Client: The target is the ribosome-associated translation inhibitor RaiA from Bacteroidales, possibly one domain of it: MNVNFQTIHFDAKADLEAFVQKKVVKLEQYSDQITNVDIAMKVIKPEVANNKEVMLKVLLPNNELVVTKTADSFEEAFDNAMDSMIRSIQKTKEKNRN

The starting nanobody, numbered sequentially along its chain, is: QVQLQESGGGLVAAGGSLRLSCAASGNISGILIMGWYRQAPGKERELVASIIEDDDILYADSVKGRFTISRDNAKNTVYLAMASLKPEDTAVYYCAAIQLSTGRGPILQLKFTKYWGQGTQVTVSS

Predicted starting complex, target first:
């Protein structure tokens, strides 16, 4: 699984990078078919609440899953995106008719 | 390179128990996840149990309450204690390890590499 973490128009602190690294590994417990994960973080509308946006994209052999979440912090938005992505991966497995 | 060696498979009667072990060797720095998968004849390989170094454990629903995964970090070894075995547990059991490597360019890049053991046969007779 290859993970790319990108921030848009800001520089991530080392603590945020460490947080993402420790959390993203959990995807490996829910699928062995993930090839790529893209993480993009940006601030939307800089002067409003819940303006930290995280986009989480997971590439599977025959599917692409995308989750976007906003929160008051990037850490919270990323946790929410991870929880939603894990549920989406599990639903994809349940609907497969192998 | 990481090498994984499974042991502890065999033939056992239904209701019986087995304990699998898997030792990691080679360049073992950065192994975050160790786990067990199984493949029955004519079926796809499935996750049985996995453990992240922070004690985050996941079991397949079909084995929950019967199987226990544990890890000895000093020996770089993962174990699977299997109890109340059923004929449907018959499969080749594979050890897996996931190793993190990090790179930095214009963006942070993380690579998770999965390694597999050769497998050990578990056969549960009725």
């Amino acid at each position: 699984m290859n993970v790319n973490f990108q921030t848009i128009h800001f520089d991530a602190k080392a603590d945020l990078e460490a947080f993402v690294q420790k959390k993203v590994v959990k995807l490996e417990q829910y699928s062995d078919q993930i090839t790529n994960v893209d993480i993009a973080m940006k601030v939307i509308k800089p002067e409003v609440a819940n303006n930290k946006e995280v986009m989480l994209k997971v590439l599977l052999p025959n599917n692409e899953l995308v989750v976007t979440k906003t929160a008051d912090s990037f850490e919270e938005a990323f946790d929410n995106a991870m929880d939603s992505m894990i549920r989406s991966i599990q639903k994809t497995k349940e609907k497969n008719r192998n | 390179q990481v090498q994984l060696q499974e042991s502890g498979g065999g033939l056992v009667a239904a209701g019986g128990s087995l304990r699998l072990s898997c030792a990691a060797s080679g360049n073992i720095s950065g192994i975050l996840i160790m786990g067990w998968y199984r493949q029955a004849p004519g079926k796809e390989r499935e996750l049985v149990a996995s453990i992240i170094e922070d004690d985050d454990i996941l079991y397949a629903d079909s084995v929950k309450g019967r199987f226990t995964i544990s890890r000895d970090n000093a020996k770089n070894t993962v174990y699977l204690a299997m109890a109340s075995l059923k004929p449907e547990d018959t499969a080749v059991y594979y050890c897996a390890a996931i190793q993190l490597s990090t790179g930095r360019g214009p963006i942070l890049q993380l690579k998770f590499t999965k390694y597999w053991g050769q497998g050990t046969q578990v056969t549960v007779s009725s």

Consultant: Every structure and binding effect described here is a computational prediction, not a measurement.

Client: What do L58D, S101T, R104Y and Q109R do to the nanobody?

Consultant: The modelled interaction gets weaker. In CDR2, D58 gives up leucine's packing on the target's Q29 and Y30. In CDR3, Y104 loses the salt bridge to target E17, while R109 gains a hydrogen bond to target N4 and T101 stays clear. The losses may outweigh the gain, and the start remains the incumbent.

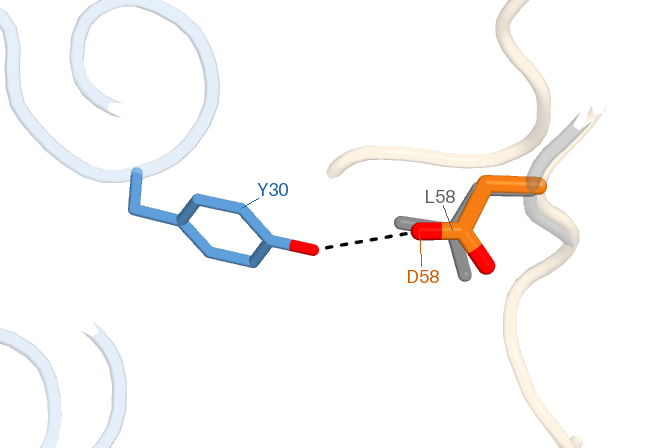
L58D near target Y30, with the old side chain gray, the new one orange and target residues blue. The close-ups each come from a single predicted structure, whose polar contacts are dashed; the text counts only contacts that most of the models share.

Client: And L108F with F112V?

Consultant: The pair is computed to be unfavorable. Both CDR3 positions keep their backbone hydrogen bonds to the target's first strand. However, F108 no longer packs on target E17, the binder's R104 loses its bridge there, and the smaller V112 lets go of target V3, V24 and E28.

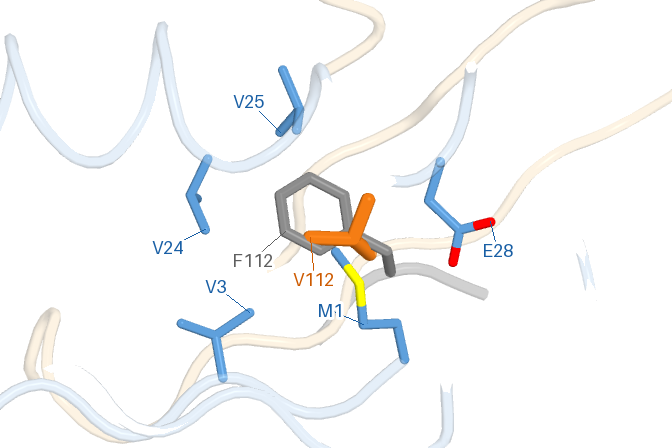
F112V with target M1, V3, V24, V25 and E28.

Client: What about F112V with R104N?

Consultant: The modelled interface is about as good as before, so the incumbent stays. N104 loses the bridge to target E17, and V112 leaves target V3 and V24, although the binder's Y37 gains a hydrogen bond to the backbone of target Q29. Since valine is tolerated here, L108F may explain the previous decline.

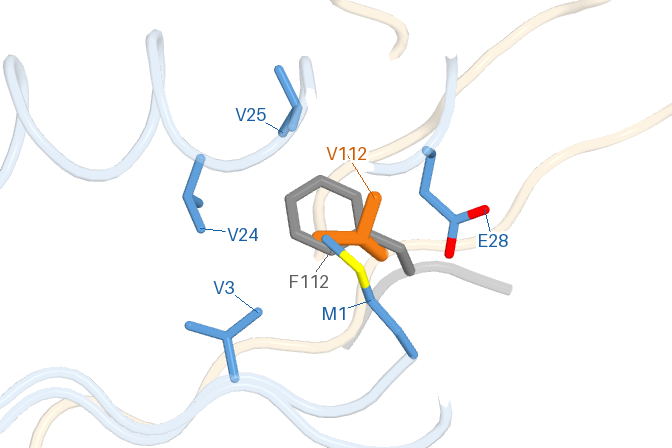
F112V beside target M1, V3, V24, V25 and E28.

Client: How do S50K and T102H fare?

Consultant: They are expected to reduce affinity. K50 trades serine's hydrogen bond with target Q29 for one to the E28 backbone and a salt bridge to D32, while H102 bonds to target Q21. The binder's L32 and L58 lose packing on target V25 and Y30, respectively, which may cost more than these polar links repay.

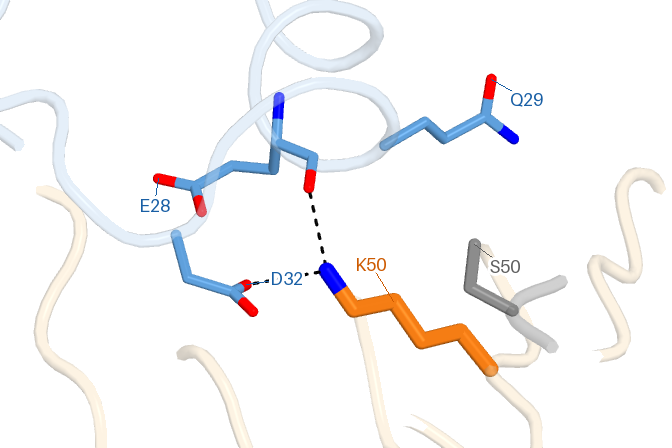
S50K with target E28, Q29 and D32.

Client: Suppose we combine S50N, I52F, R104Q and F112M?

Consultant: The modelled interface deteriorates sharply. No reliable bound arrangement emerges, so the new contacts are unknown. All four original residues touched the target, including I52 on the helix at V25, K26 and Q29, and no single substitution can be blamed.

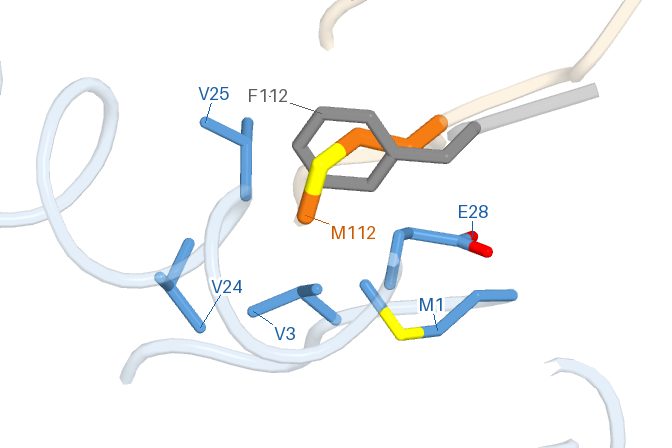
F112M with target M1, V3, V24, V25 and E28.

Client: What happens with L32V and F112W?

Consultant: The modelled interaction weakens. In CDR1, the shorter V32 only grazes target V25. W112 keeps most of phenylalanine's contacts but loses target E28, and the binder's L110 comes off target V3, perhaps because the larger ring disturbs the loop.

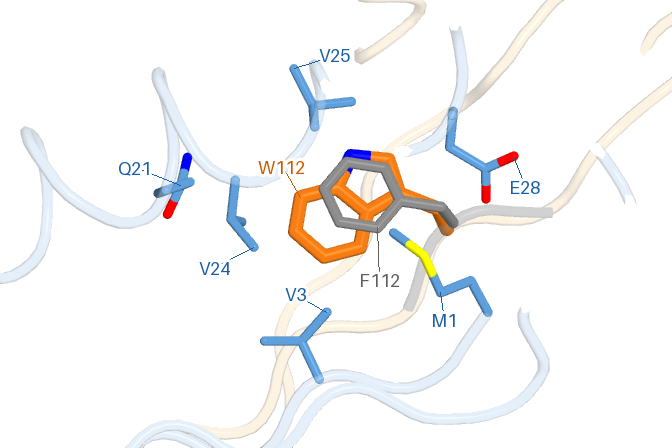
F112W with target M1, V3, Q21, V24, V25 and E28.

Client: And I33L with L110M?

Consultant: These are expected to enhance affinity greatly, and this design becomes the incumbent. L33 keeps target V25 and adds Q29. M110 retains leucine's backbone bond to target V3 and its packing on V3 and Q21. CDR2 also rearranges, with binder I52 and E53 engaging target K22 as several Q29 contacts fade. The flexible methionine may fit better between strand and helix, but neither substitution is isolated.

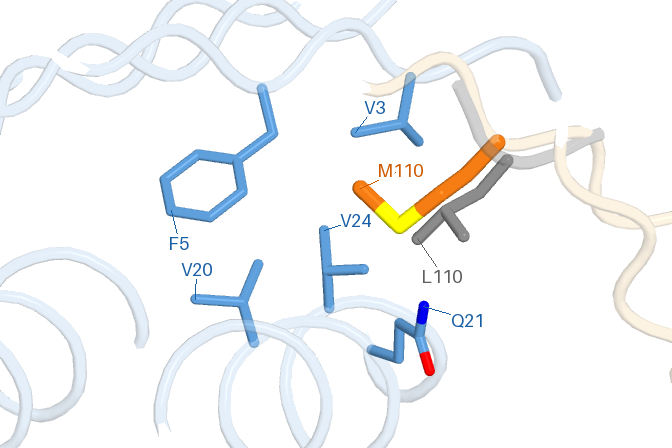
L110M among target V3, F5, V20, Q21 and V24.

Client: What do L108I and Q109R add to that?

Consultant: Expected affinity is essentially unchanged, and neither is kept. I108 preserves the backbone bond to target F5 and the packing on F5 and E17. R109 hydrogen-bonds to target N4, which glutamine only brushed, with no evident net benefit.

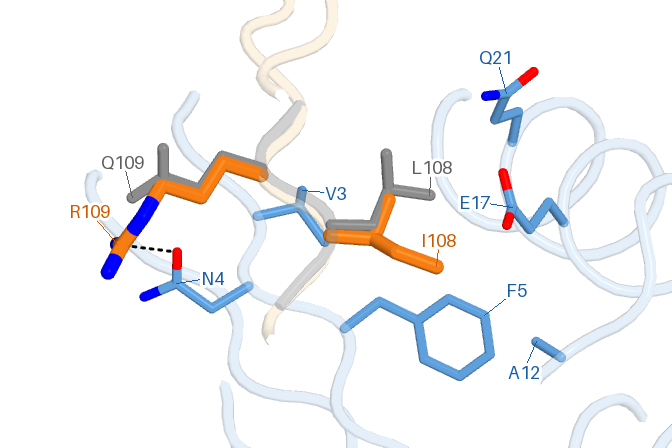
L108I and Q109R near target V3, N4, F5, E17 and Q21.

Client: How about L32I and I52L?

Consultant: That design is computed to be unfavorable. I32 still rests on target V25, but L52 keeps only K22, releasing V25 and K26. Salt bridges to target K22 from the binder's E53 and D55 give way to one from D54. These substitutions only change branching, so shape appears to matter along this helix.

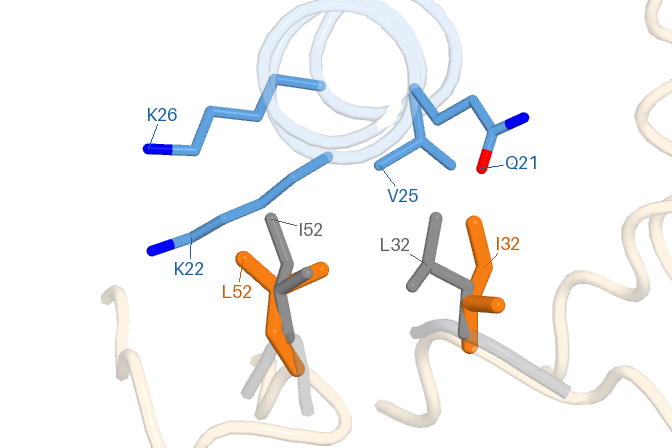
I52L and L32I with target Q21, K22, V25 and K26.

Client: What comes of E53D, L58D, T102I and L108I?

Consultant: The modelled interaction gets stronger, and all four enter the new incumbent. D53 keeps the salt bridge to target K22, and D58 replaces a marginal leucine contact with a bridge to target K26. I102 hardly touches the target, and I108 preserves leucine's contacts. Pairing acids with the helix's lysines plausibly helps, although L58D also appeared in an earlier, weaker design, where it formed no such bridge.

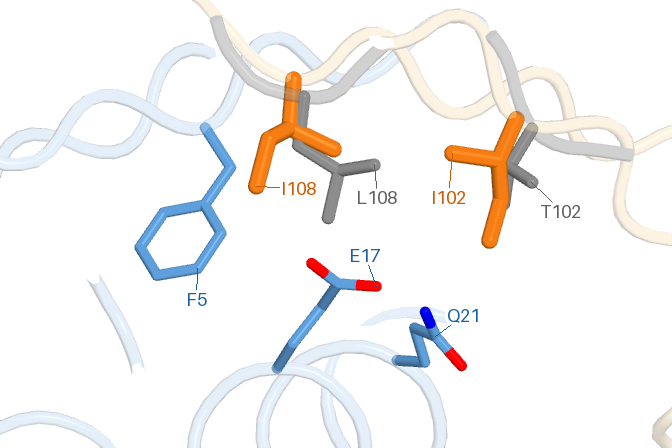
L108I and T102I with target F5, E17 and Q21.

Client: And D53G, D54Y, I57P and Q109R?

Consultant: The modelled interface deteriorates. G53 cannot bridge to target K22, and the binder's D56 loses its bridge to target K26. Y54 and P57, like their predecessors, make no lasting contact, and R109 only skims the target strand. Lost charge pairing is a likely cause.

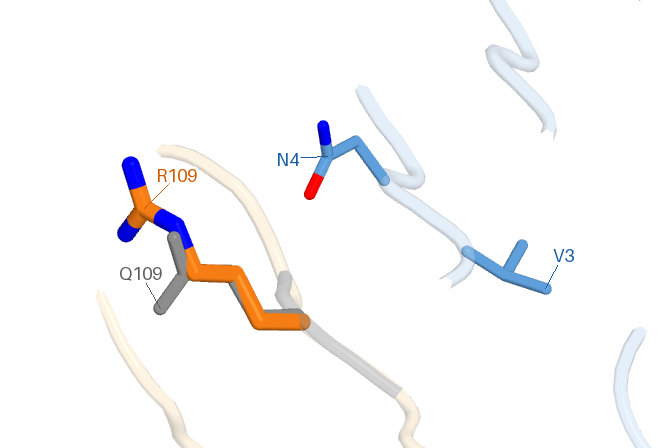
Q109R beside target V3 and N4.

Client: What about D53Q, R104Y, I108Y and Q109I?

Consultant: Expected affinity falls steeply. Q53 swaps the salt bridge with target K22 for a neutral hydrogen bond and packing, and Y104 abandons target E17. Y108 adds a hydrogen bond to target Q21, while I109 remains peripheral. Removing both charge pairs may contribute, as may the bulk at 108.

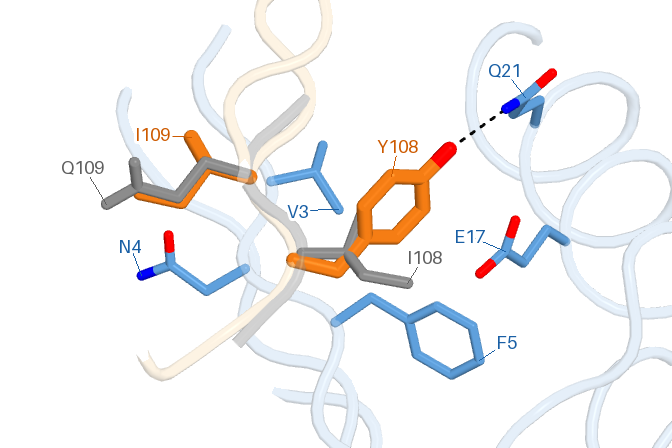
I108Y and Q109I with target V3, N4, F5, E17 and Q21.

Client: How do I102Q, I108T, Q109E and K114R compare?

Consultant: Together they are computed to be unfavorable. Q102 hydrogen-bonds to target Q21, T108 exchanges packing on target E17 for a hydrogen bond, and E109 stays marginal. R114 moves lysine's salt bridge from target D32 to E28 and adds contacts nearby. The contacts do not clearly explain the decline, though polar groups do pay a price for shedding water.

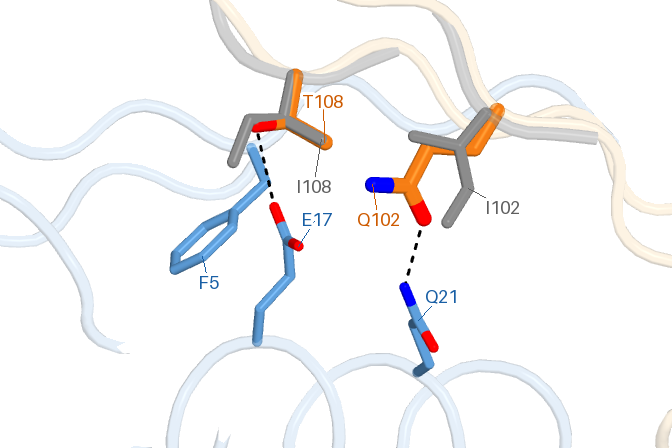
I108T and I102Q with target F5, E17 and Q21.

Client: And I98L with F112W?

Consultant: The modelled interaction becomes weaker. L98 packs on target V25 and E28 as isoleucine did. W112 gains target Q21 but leaves V3 and V24, and the binder's L32 slips off V25. Tryptophan may fit this hydrophobic patch poorly, though it never appears alone.

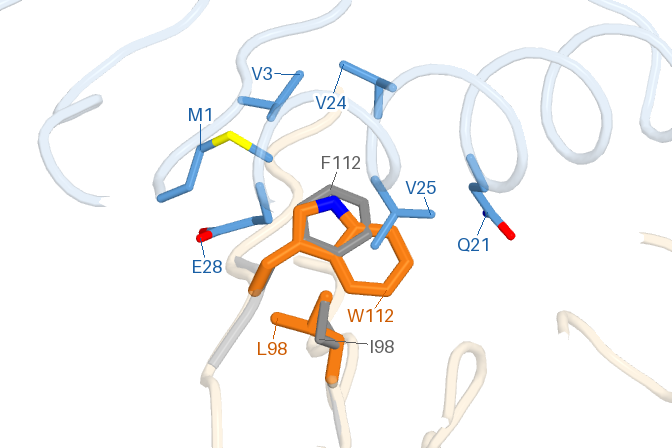
F112W and I98L with target M1, V3, Q21, V24, V25 and E28.

Client: What follows from L32T, L33P, I52A and I108L?

Consultant: A large deterioration of the modelled interface. T32 scarcely reaches target V25, although P33 still packs there, and A52 loses target K22. L108 keeps isoleucine's contacts, but the binder's R104 and M110 release target E17 and F5, respectively. Thinner hydrophobic cover over the helix probably contributes.

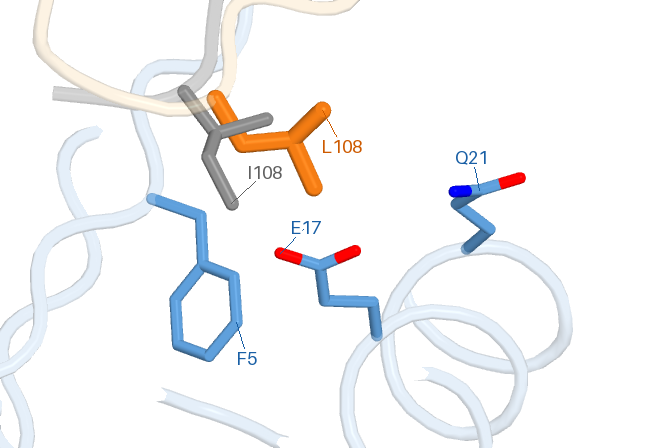
I108L with target F5, E17 and Q21.

Client: What about L32G and S50R?

Consultant: They are expected to reduce affinity substantially. Lacking a side chain, G32 loses target V25. R50 keeps a hydrogen bond to target Q29 but brings positive charge close to K26, whose bridge with binder D58 disappears. Both lost packing and repulsion could be responsible.

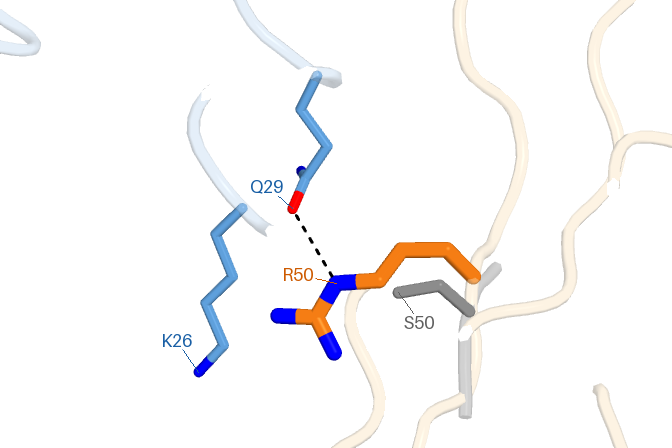
S50R with target K26 and Q29.

Client: And L33G, I98L, R104K and K111I?

Consultant: The set is computed to be strongly unfavorable. G33 loses target V25, and the binder's I52 and D53 disengage from target K22. L98 keeps its packing, K104 still bridges to target E17, and I111 remains at the fringe. That makes the glycine the likeliest cause.

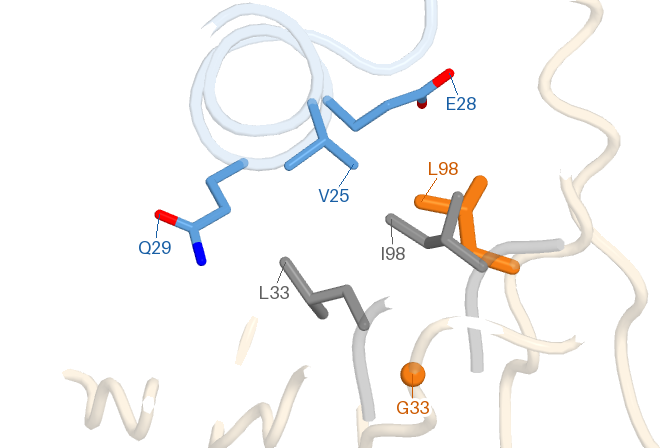
I98L and L33G with target V25, E28 and Q29.

Client: Which design is best overall?

Consultant: The one carrying I33L, E53D, L58D, T102I, L108I and L110M. It has a confidently modelled interface and is predicted to bind far more strongly than the start: QVQLQESGGGLVAAGGSLRLSCAASGNISGILLMGWYRQAPGKERELVASIIDDDDIDYADSVKGRFTISRDNAKNTVYLAMASLKPEDTAVYYCAAIQLSIGRGPIIQMKFTKYWGQGTQVTVSS

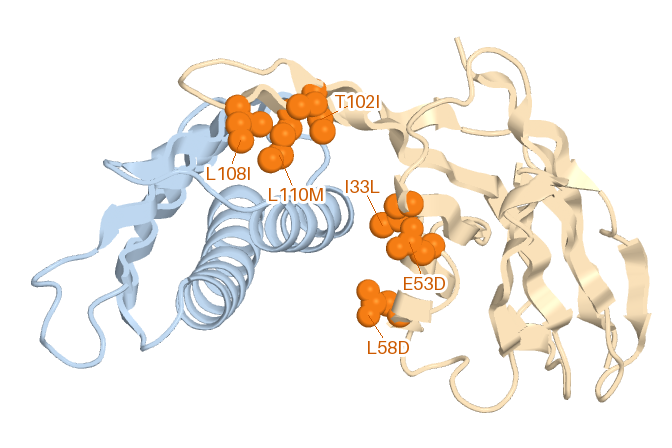
The final complex, with the target pale blue, the binder pale orange and side chains differing from the start as orange spheres.

Client: So what does this target want from a binder?

Consultant: The predictions favor a CDR3 that pairs with the target's first strand, with the backbones of binder residues 108, 110 and 112 bonding to F5, V3 and M1. Hydrophobic side chains suit those positions: isoleucine or leucine at 108, methionine at 110 and phenylalanine at 112. They also favor binder L32, L33 and I98 over target V25, I52 against target K22, and a small serine at 50 for target Q29. Binder aspartates at 53, 56 and 58 complement target K22 and K26. Binder R104 and K114 pair with target E17 and D32, although one design loses the R104 bridge without net cost.

The things to avoid, inferred from combined substitutions, are shrinking binder residues 32, 33 or 52, placing a positive charge at 50, removing the acid at 53, and using aromatics at 108 or tryptophan at 112. Extra hydrogen bonds at the edges do not reliably improve the predictions.